# Fitting a minibinder to a Pseudoroseomonas response regulator

The target, a Pseudoroseomonas response regulator or one domain of it: MDDTAGPGPPHPCPRTPPAMPTAGSHVVIVDDDPDVCDALRFLLEADGRAARGYASAPEFLRAAPGEDIACLVLDYRLPDRNGLDLARQARALGIAAPILLIAGSPDPGLQQRAERLGIRHVLAKPLADDTLLQAIRDSLGPQDSGQPPTVS

The starting binder, an 89-residue minibinder: SERRRVRRELRRVFERYKRKMENADQQERLRLIVRFMFFMLEEAFPAFSPEEIMRMFEEYLKEVKRYFPKSELKRIRRAFRYLVRSYSQ

Structure prediction before any mutation:
Amino acid sequence: MDDTAGPGPPHPCPRTPPAMPTAGSHVVIVDDDPDVCDALRFLLEADGRAARGYASAPEFLRAAPGEDIACLVLDYRLPDRNGLDLARQARALGIAAPILLIAGSPDPGLQQRAERLGIRHVLAKPLADDTLLQAIRDSLGPQDSGQPPTVS
Amino acid sequence: SERRRVRRELRRVFERYKRKMENADQQERLRLIVRFMFFMLEEAFPAFSPEEIMRMFEEYLKEVKRYFPKSELKRIRRAFRYLVRSYSQ
């Protein structure tokens, strides 16, 4: 957007804020089974993480511009598109948050296709131990300081 | 037997967590029940079937259900069912 406003804008309110968190406040889950969304939300909330679930890709995409997303967890098989397509669409909306993909039986090329889209983790079921929680921790970096992102 | 050893180990750990829940806030109680879920799944597979594991978990949950509202108990059960299904595949 080119702006022909006069020389230098009037002093934009420079907040010398603490570094604004680049990580959002919620882990967002997209899975077409609402019970899976609630189960995953419960597990994350028990680990002290705020989480929100969407049972459909269109519902998520409509809400996404208003979401403060720390990490996006996508089921690979959705009724109307796969999770890679949804990741691409989220990126097109400006969502820069880390993305994790959950797949039941990832085919041999899925990991490589995900990596080309910058998806750091493709998680196979079973989500034994705290595999999901650990992958989310790895994606978010240190969070025990509360807010600010740090280089991981 | 292996099944008897596993039952004894599950009971021992659950008693420890139950004691911790007595004086915990609600967030810590949720953390403890989730930790027990993962411990139980790791110890009980493959010695017990998924159905047996679900039944065993429900018996343990009944002993601490007073710490959780009914809506939370529903979510606890849903989360455990999801995890059991995940381990079964």

The site combines a target helix, where Val36, Ala39, Phe42, Leu43 and Ala46 form a hydrophobic patch edged by Asp35, Asp38 and Glu45, with a target loop running from Lys125 to Asp130. The binder presents its helices 2 and 4 to this surface.

Every complex here is a computed model, and every binding outcome a prediction rather than a measurement. Each candidate carries mutations in the binder and is compared with the reference, the best design so far.

## The face of helix 2

Is a candidate with Val34Ser and Glu42Tyr predicted to bind more tightly than the starting design?

Prediction: no, binding is weaker. Binder Val34 rests against the target's Phe42, Leu43 and Ala46, whereas serine only grazes the last two. Binder position 42 stays marginal either way, so the likelier cost is a small polar group on a hydrophobic patch.

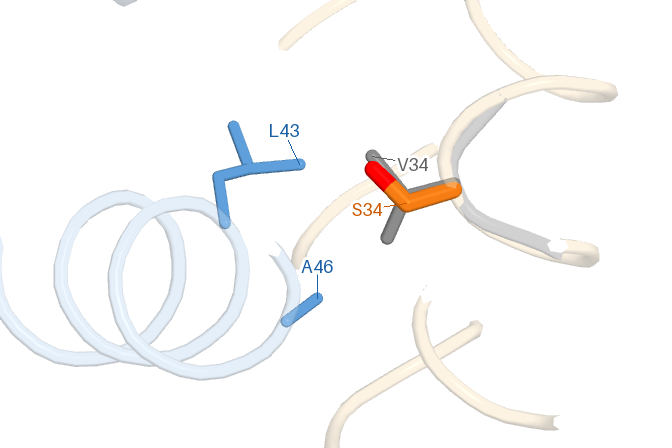
Val34Ser near target Leu43 and Ala46, with the old binder laid onto the new pose, the old side chain gray, the new one orange and target residues blue. Each close-up shows one of several predicted models, with close polar atoms joined by dashes; the text follows the consensus of the predictions, so the two can differ.

What is the verdict on Gln27Glu with Phe38Gln?

Prediction: unfavorable, with weaker binding. Binder Gln27 hydrogen-bonds to the backbone of target Glu45 and Ala46; glutamate, which has no side-chain donor, loses that hold. Glutamine at 38 only brushes target Asp129 and Asp130, where the ring lay, and binder Ser86 and Tyr87 lose their hydrogen bonds to the loop.

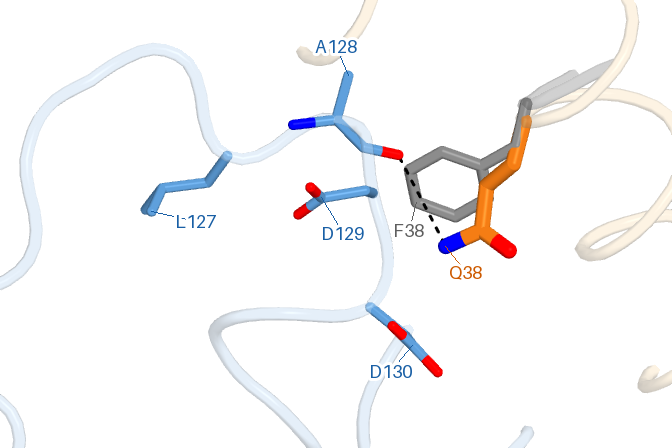
Phe38Gln beside target Ala128, Asp129 and Asp130.

## Helix 4 and the hydrophobic patch

Could you say whether Arg4Glu with Tyr82Val is a favorable change?

Prediction: yes, binding strengthens, and both mutations enter the reference. Binder Tyr82 reaches target Val36, Ala39, Leu40 and Leu127; valine sits compactly on Asp35, Val36 and Ala39. Binder Phe38 also gains target Leu43. A smaller side chain may let the helices settle better, though position 4, which makes no steady contact, could contribute indirectly.

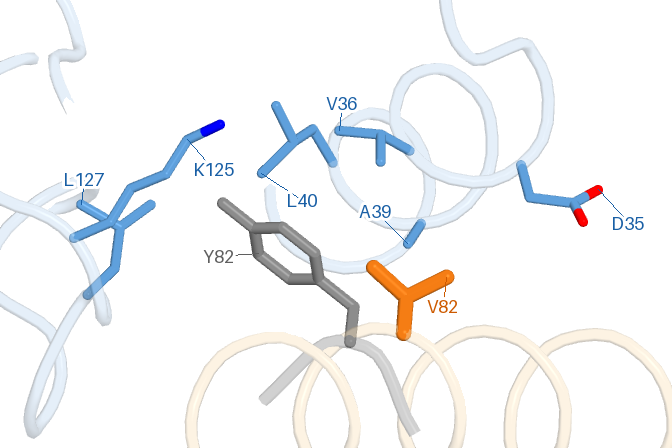
Tyr82Val among target Asp35, Val36, Ala39 and Leu127.

Is Leu30Val with Ser86Ala deleterious?

Prediction: yes, binding weakens. Valine keeps leucine's partners, target Phe42 and Ala46, and position 86 trades target Pro126 for Leu127. However, binder Gln27 loses its hydrogen bond to target Ala46, and binder Phe38 leaves target Asp129, suggesting that helix 2 sits less well.

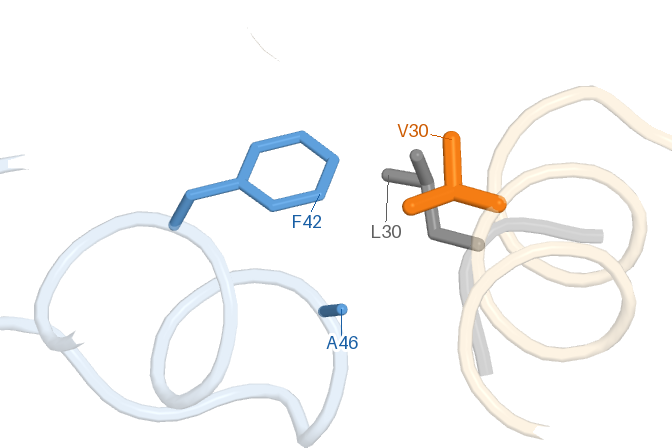
Leu30Val against target Phe42 and Ala46.

A colleague expects Arg31Ala, Glu42Lys and Ala79Ser together to bind more poorly than the reference. Do you agree?

Prediction: yes, much more poorly. Binder positions 31 and 42 remain peripheral, and Ser79 meets target Ala39 and Phe42 just as alanine does. Burying a hydroxyl there may be costly, but the contacts do little to explain so large a drop.

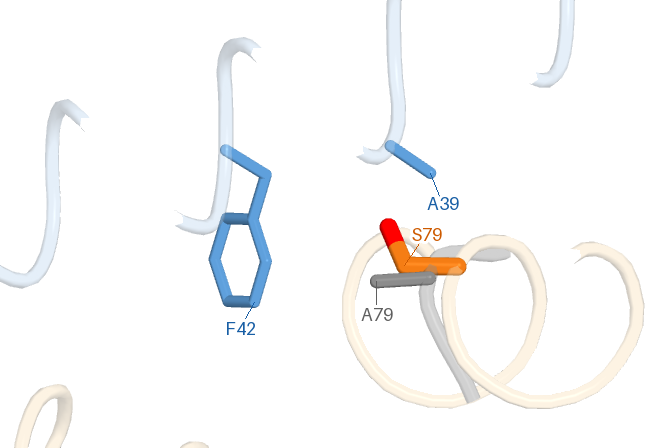
Ala79Ser against target Ala39 and Phe42.

What verdict would you give Glu51Asp, Arg66Asp and Leu83Met?

Prediction: favorable; binding goes up, and all three join the reference. Binder positions 51 and 66 make no steady target contact. Leu83 touches target Leu43, while the longer, flexible methionine spans both Leu43 and Leu127. Linking helix and loop plausibly helps, although this mutation is not tested alone. The gain comes despite binder Arg75 and Arg78 losing their salt bridges to target Asp38.

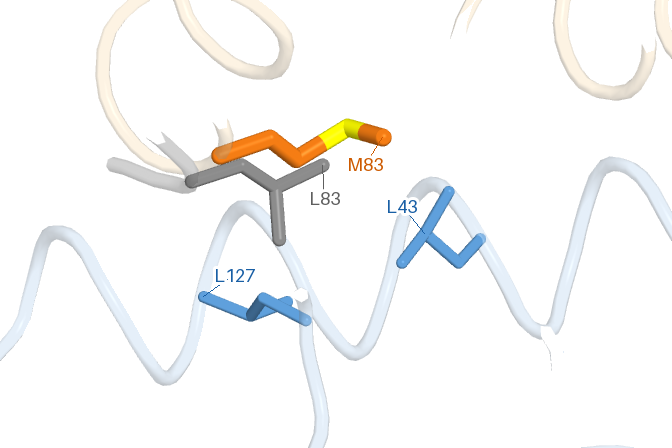
Leu83Met beside target Leu43 and Leu127.

## The loop and the surface around Phe42

Should Phe38Asn with Arg85His bind more tightly than this reference?

Prediction: no, more weakly. Binder Phe38 now covers target Leu43, Ala128, Asp129 and Asp130. Asparagine keeps only Asp129, adding a hydrogen bond to its backbone, while histidine forfeits binder Arg85's salt bridge to target Asp35. The new bond apparently cannot repay those losses.

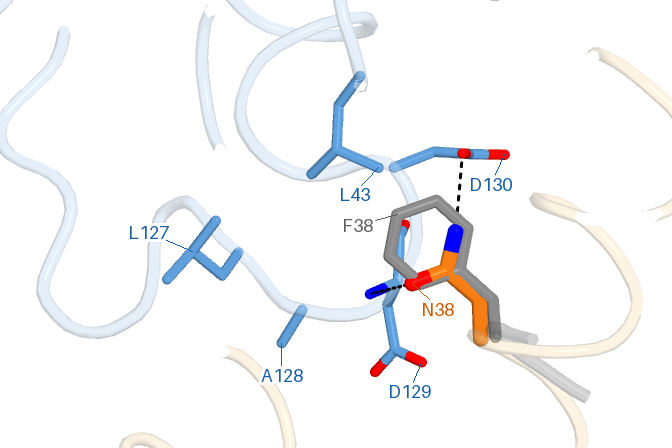
Phe38Asn near target Leu43, Ala128, Asp129 and Asp130.

What is the verdict on Gln27Val with Ala79Pro?

Prediction: unfavorable, with far weaker binding. Valine cannot make glutamine's hydrogen bonds to the target backbone. Proline adds target Leu43 to alanine's contacts, but tends to distort a helix. The binder shifts, and its Leu30 and Val34 both leave target Phe42.

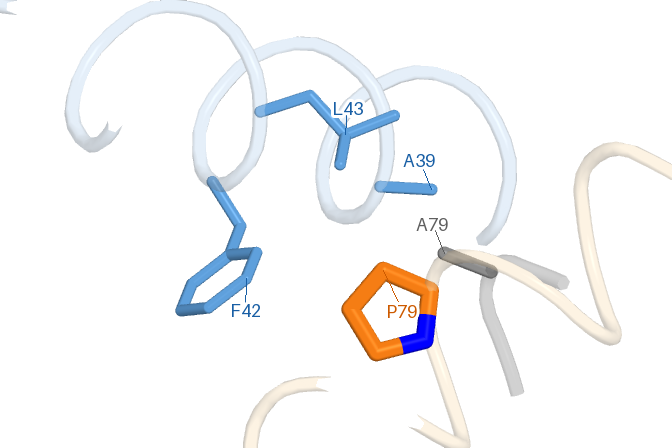
Ala79Pro beside target Ala39, Phe42 and Leu43.

Would you call Leu41Phe, Ala79Ile and Leu83's replacement methionine changing again, Met83Phe, a favorable set?

Prediction: no, strongly unfavorable. Binder position 41 loses target Ala128, and Phe83 touches target Ala39 instead of spanning Leu43 and Leu127. Ile79 keeps alanine's partners, but the binder as a whole moves, which suggests more bulk than this interface can accommodate.

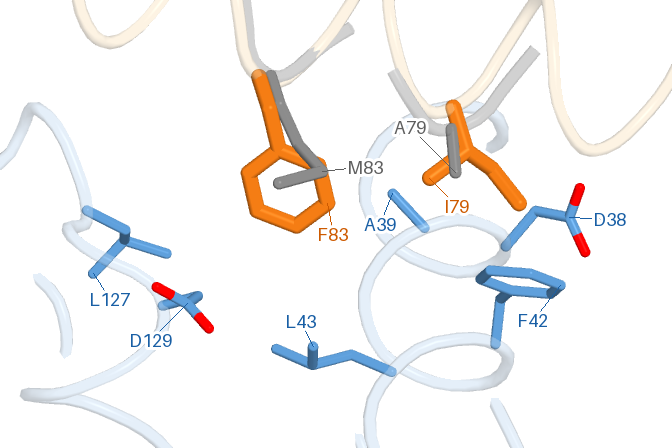
Met83Phe and Ala79Ile near target Ala39, Phe42, Leu43 and Leu127.

Is the combination of Leu30Ile, Arg31Ser and Ile76Trp deleterious?

Prediction: yes, severely. Tryptophan extends position 76 from target Phe42 onto Leu43 and Ala46, and Ser31 gains a hydrogen bond to target Asp47. Yet the pose changes, and binder positions 30 and 34 lose target Phe42. The large ring may be taking space that helix 2 needs.

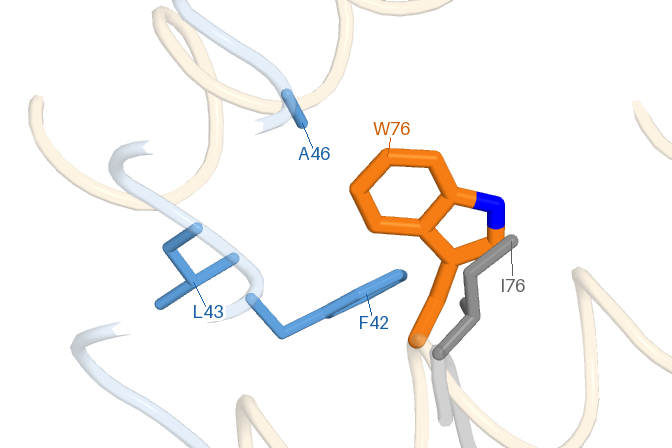
Ile76Trp over target Phe42, Leu43 and Ala46.

Is it true, as a colleague expects, that Arg31Ile, Ser86Thr and Tyr87Asn weaken binding?

Prediction: yes, greatly. Thr86 moves from target Leu127 to Lys125, Asn87 exchanges tyrosine's contact with target Ala128 for Pro126 and Leu127, and Ile31 finds target Pro148, outside the site. Asn87 does hydrogen-bond to the loop backbone, but the displaced binder brings its Arg35 near target Arg137 and its Glu42 near target Asp129, both probably repulsive pairings.

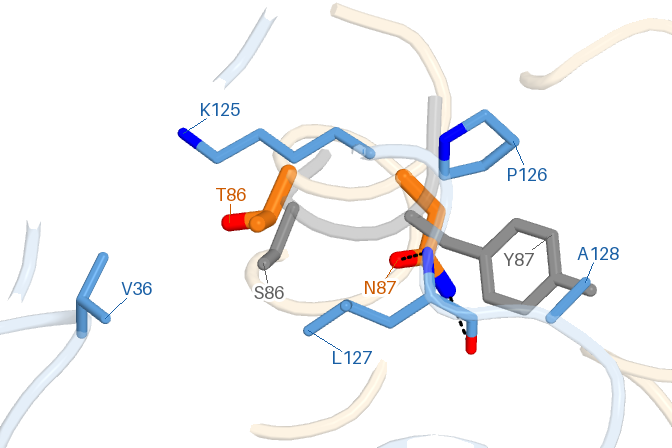
Tyr87Asn and Ser86Thr along target Lys125 to Ala128, with the old binder laid onto the new pose.

## Binder positions 38 and 82 and the rim

What verdict would you give Phe38Tyr with Arg75Ala?

Prediction: unfavorable; binding goes down. Tyrosine keeps target Asp129 and Asp130 but loses Leu43 and Ala128, perhaps because its hydroxyl resists burial. Alanine at 75 still touches target Phe42 but gives up arginine's salt bridge to target Glu45. Either loss could be responsible.

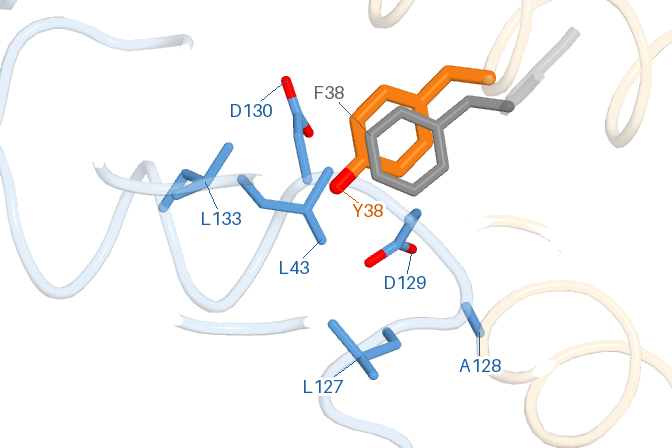
Phe38Tyr near target Leu43, Ala128, Asp129 and Asp130.

Is a candidate with Arg31Asn and Phe38Glu expected to bind more tightly?

Prediction: no, far more weakly. Binder position 31 stays at the edge of the site. Glu38 retains only target Asp130 from the ring's contacts and puts negative charge beside an acidic loop. Renewed salt bridges from binder Arg75 and Arg78 to target Asp38 do not rescue it.

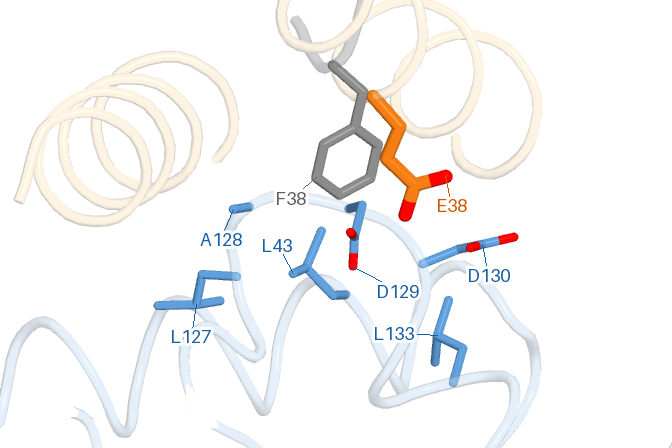
Phe38Glu near target Leu43, Asp129 and Asp130.

What is the verdict on Arg31Lys, Val82Tyr and Tyr87Met?

Prediction: unfavorable, with much weaker binding. Lys31, like arginine, only skims the target. The restored Tyr82 reaches target Leu127 and leaves Asp35, while Met87 and binder Phe38 both lose their packing against target Ala128. A ring at 82 may hold the binder off the loop, though removing Tyr87 could also explain the result.

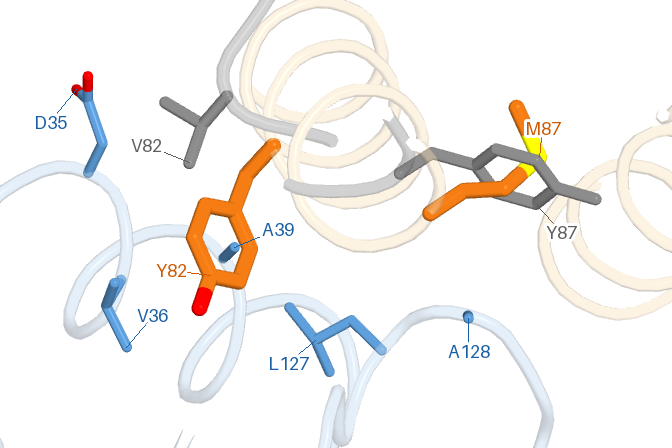
Val82Tyr and Tyr87Met near target Val36, Ala39, Leu127 and Ala128.

Could you say whether Phe38Asn with Arg75Phe is favorable?

Prediction: no, highly unfavorable. This time asparagine merely brushes the target loop, and binder Ser86 loses target Leu127. Phe75 stays against target Phe42 but cannot pair with Glu45. The candidate thus gives up both a hydrophobic anchor and a charge pair.

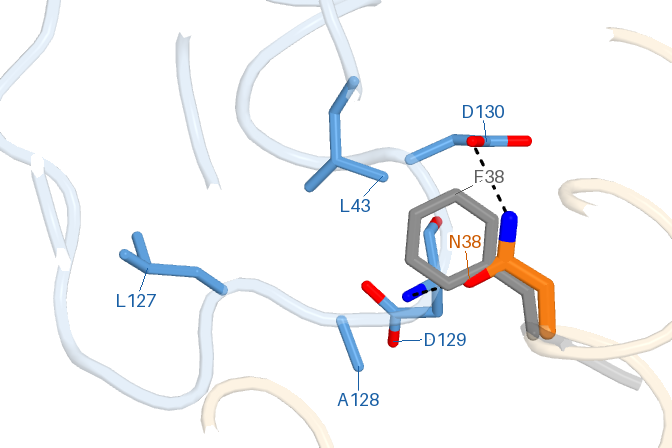
Phe38Asn near target Leu127, Ala128, Asp129 and Asp130.

Are Arg31Lys, Glu72Phe and Val82Phe together deleterious?

Prediction: yes, strongly. Lys31 remains peripheral, and Phe72 loses glutamate's faint touch on target Phe42. Phe82 leaves target Asp35 and reaches Pro126 and Leu127, while binder Phe38 loses target Leu43 and Ala128. As with tyrosine, a ring at 82 seems to gain contacts at Phe38's expense.

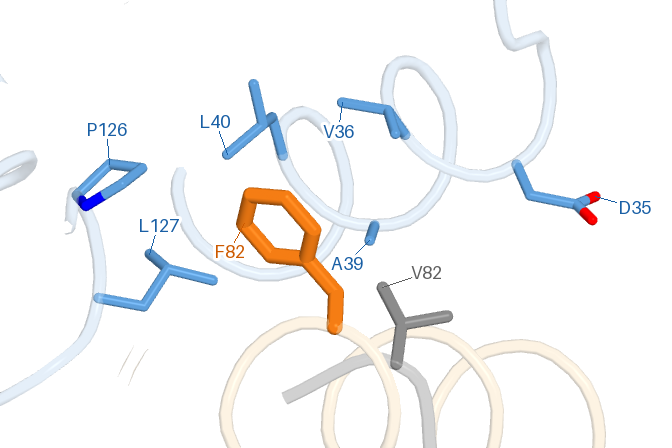
Val82Phe among target Val36, Ala39, Pro126 and Leu127.

A colleague expects Val34Met, Phe38Tyr and Val82His to bind more poorly. What is your opinion?

Prediction: binding is far poorer. The reference residues together cover much of the target's hydrophobic patch and loop, and each replacement is larger. Crowding is conceivable, but the model finds no reliable placement for this binder, so no new contacts can be assigned.

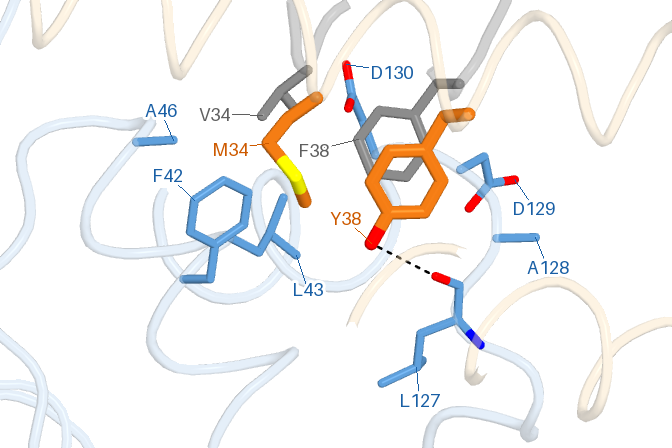
Phe38Tyr and Val34Met with target Phe42, Leu43, Ala46 and Leu127 to Asp130.

What verdict would you give Phe38Leu with Ala79Ile?

Prediction: unfavorable; binding goes down. Leucine is hydrophobic but keeps only target Asp129, suggesting that the ring's shape and reach matter too. Ile79 adds target Asp38 to its contacts with Ala39 and Phe42, and may crowd the spot where alanine fits.

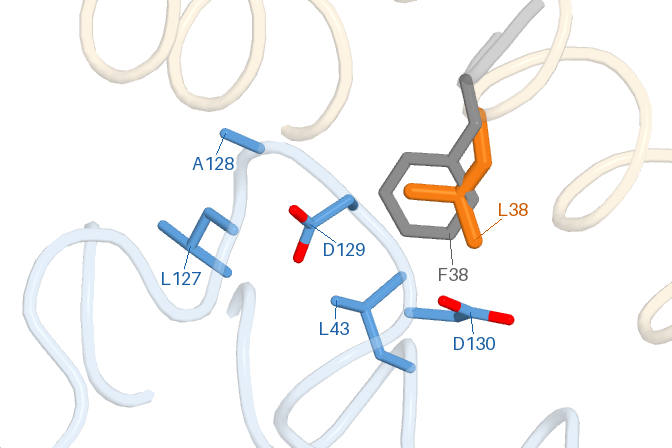
Phe38Leu near target Leu43, Ala128, Asp129 and Asp130.

## The whole interface

The best design carries Arg4Glu, Glu51Asp, Arg66Asp, Tyr82Val and Leu83Met. It is predicted to bind far better than the start, with a confidently modeled interface.

Its sequence: SERERVRRELRRVFERYKRKMENADQQERLRLIVRFMFFMLEEAFPAFSPDEIMRMFEEYLKEVKDYFPKSELKRIRRAFRVMVRSYSQ

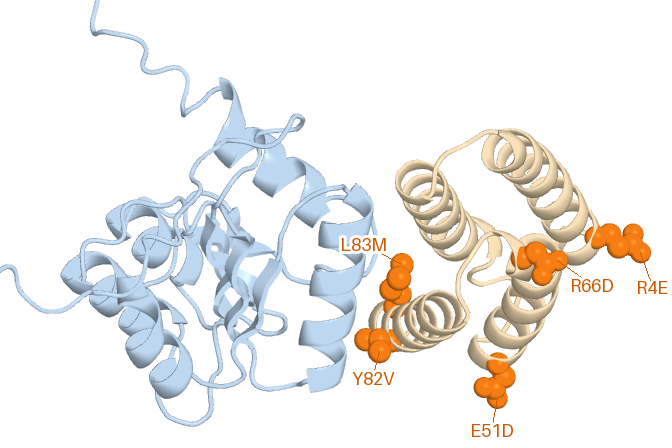
The final complex, with the target pale blue, the binder pale orange and side chains that differ from the start as orange spheres.

So what does this target want? Because mutations come in groups, the lessons for single positions are inferences.

The predictions favor closely fitted hydrophobic side chains on the target helix: binder Leu30, Val34 and Ile76 around target Phe42, a small Ala79 against target Ala39, and a compact Val82 by target Val36. They also favor residues that span helix and loop, namely flexible Met83 between target Leu43 and Leu127, and aromatic Phe38 from target Leu43 to Asp130. Binder Leu41, Ser86 and Tyr87 complete the cover of the loop.

At the rim, they favor a hydrogen-bond donor at binder position 27 for the backbone of target Glu45 and Ala46, and arginines at 75 and 85 for target Glu45 and Asp35. Salt bridges to target Asp38 appear dispensable. Binder Arg31 has little contact, yet every candidate replacing it is predicted to bind far worse, so keeping it is prudent.

The predictions argue against polar groups at binder positions 34, 38 and 79, proline or added bulk at 79, and rings at 76, 82 and 83. A larger side chain often finds new contacts here while the rest of the binder loses its fit.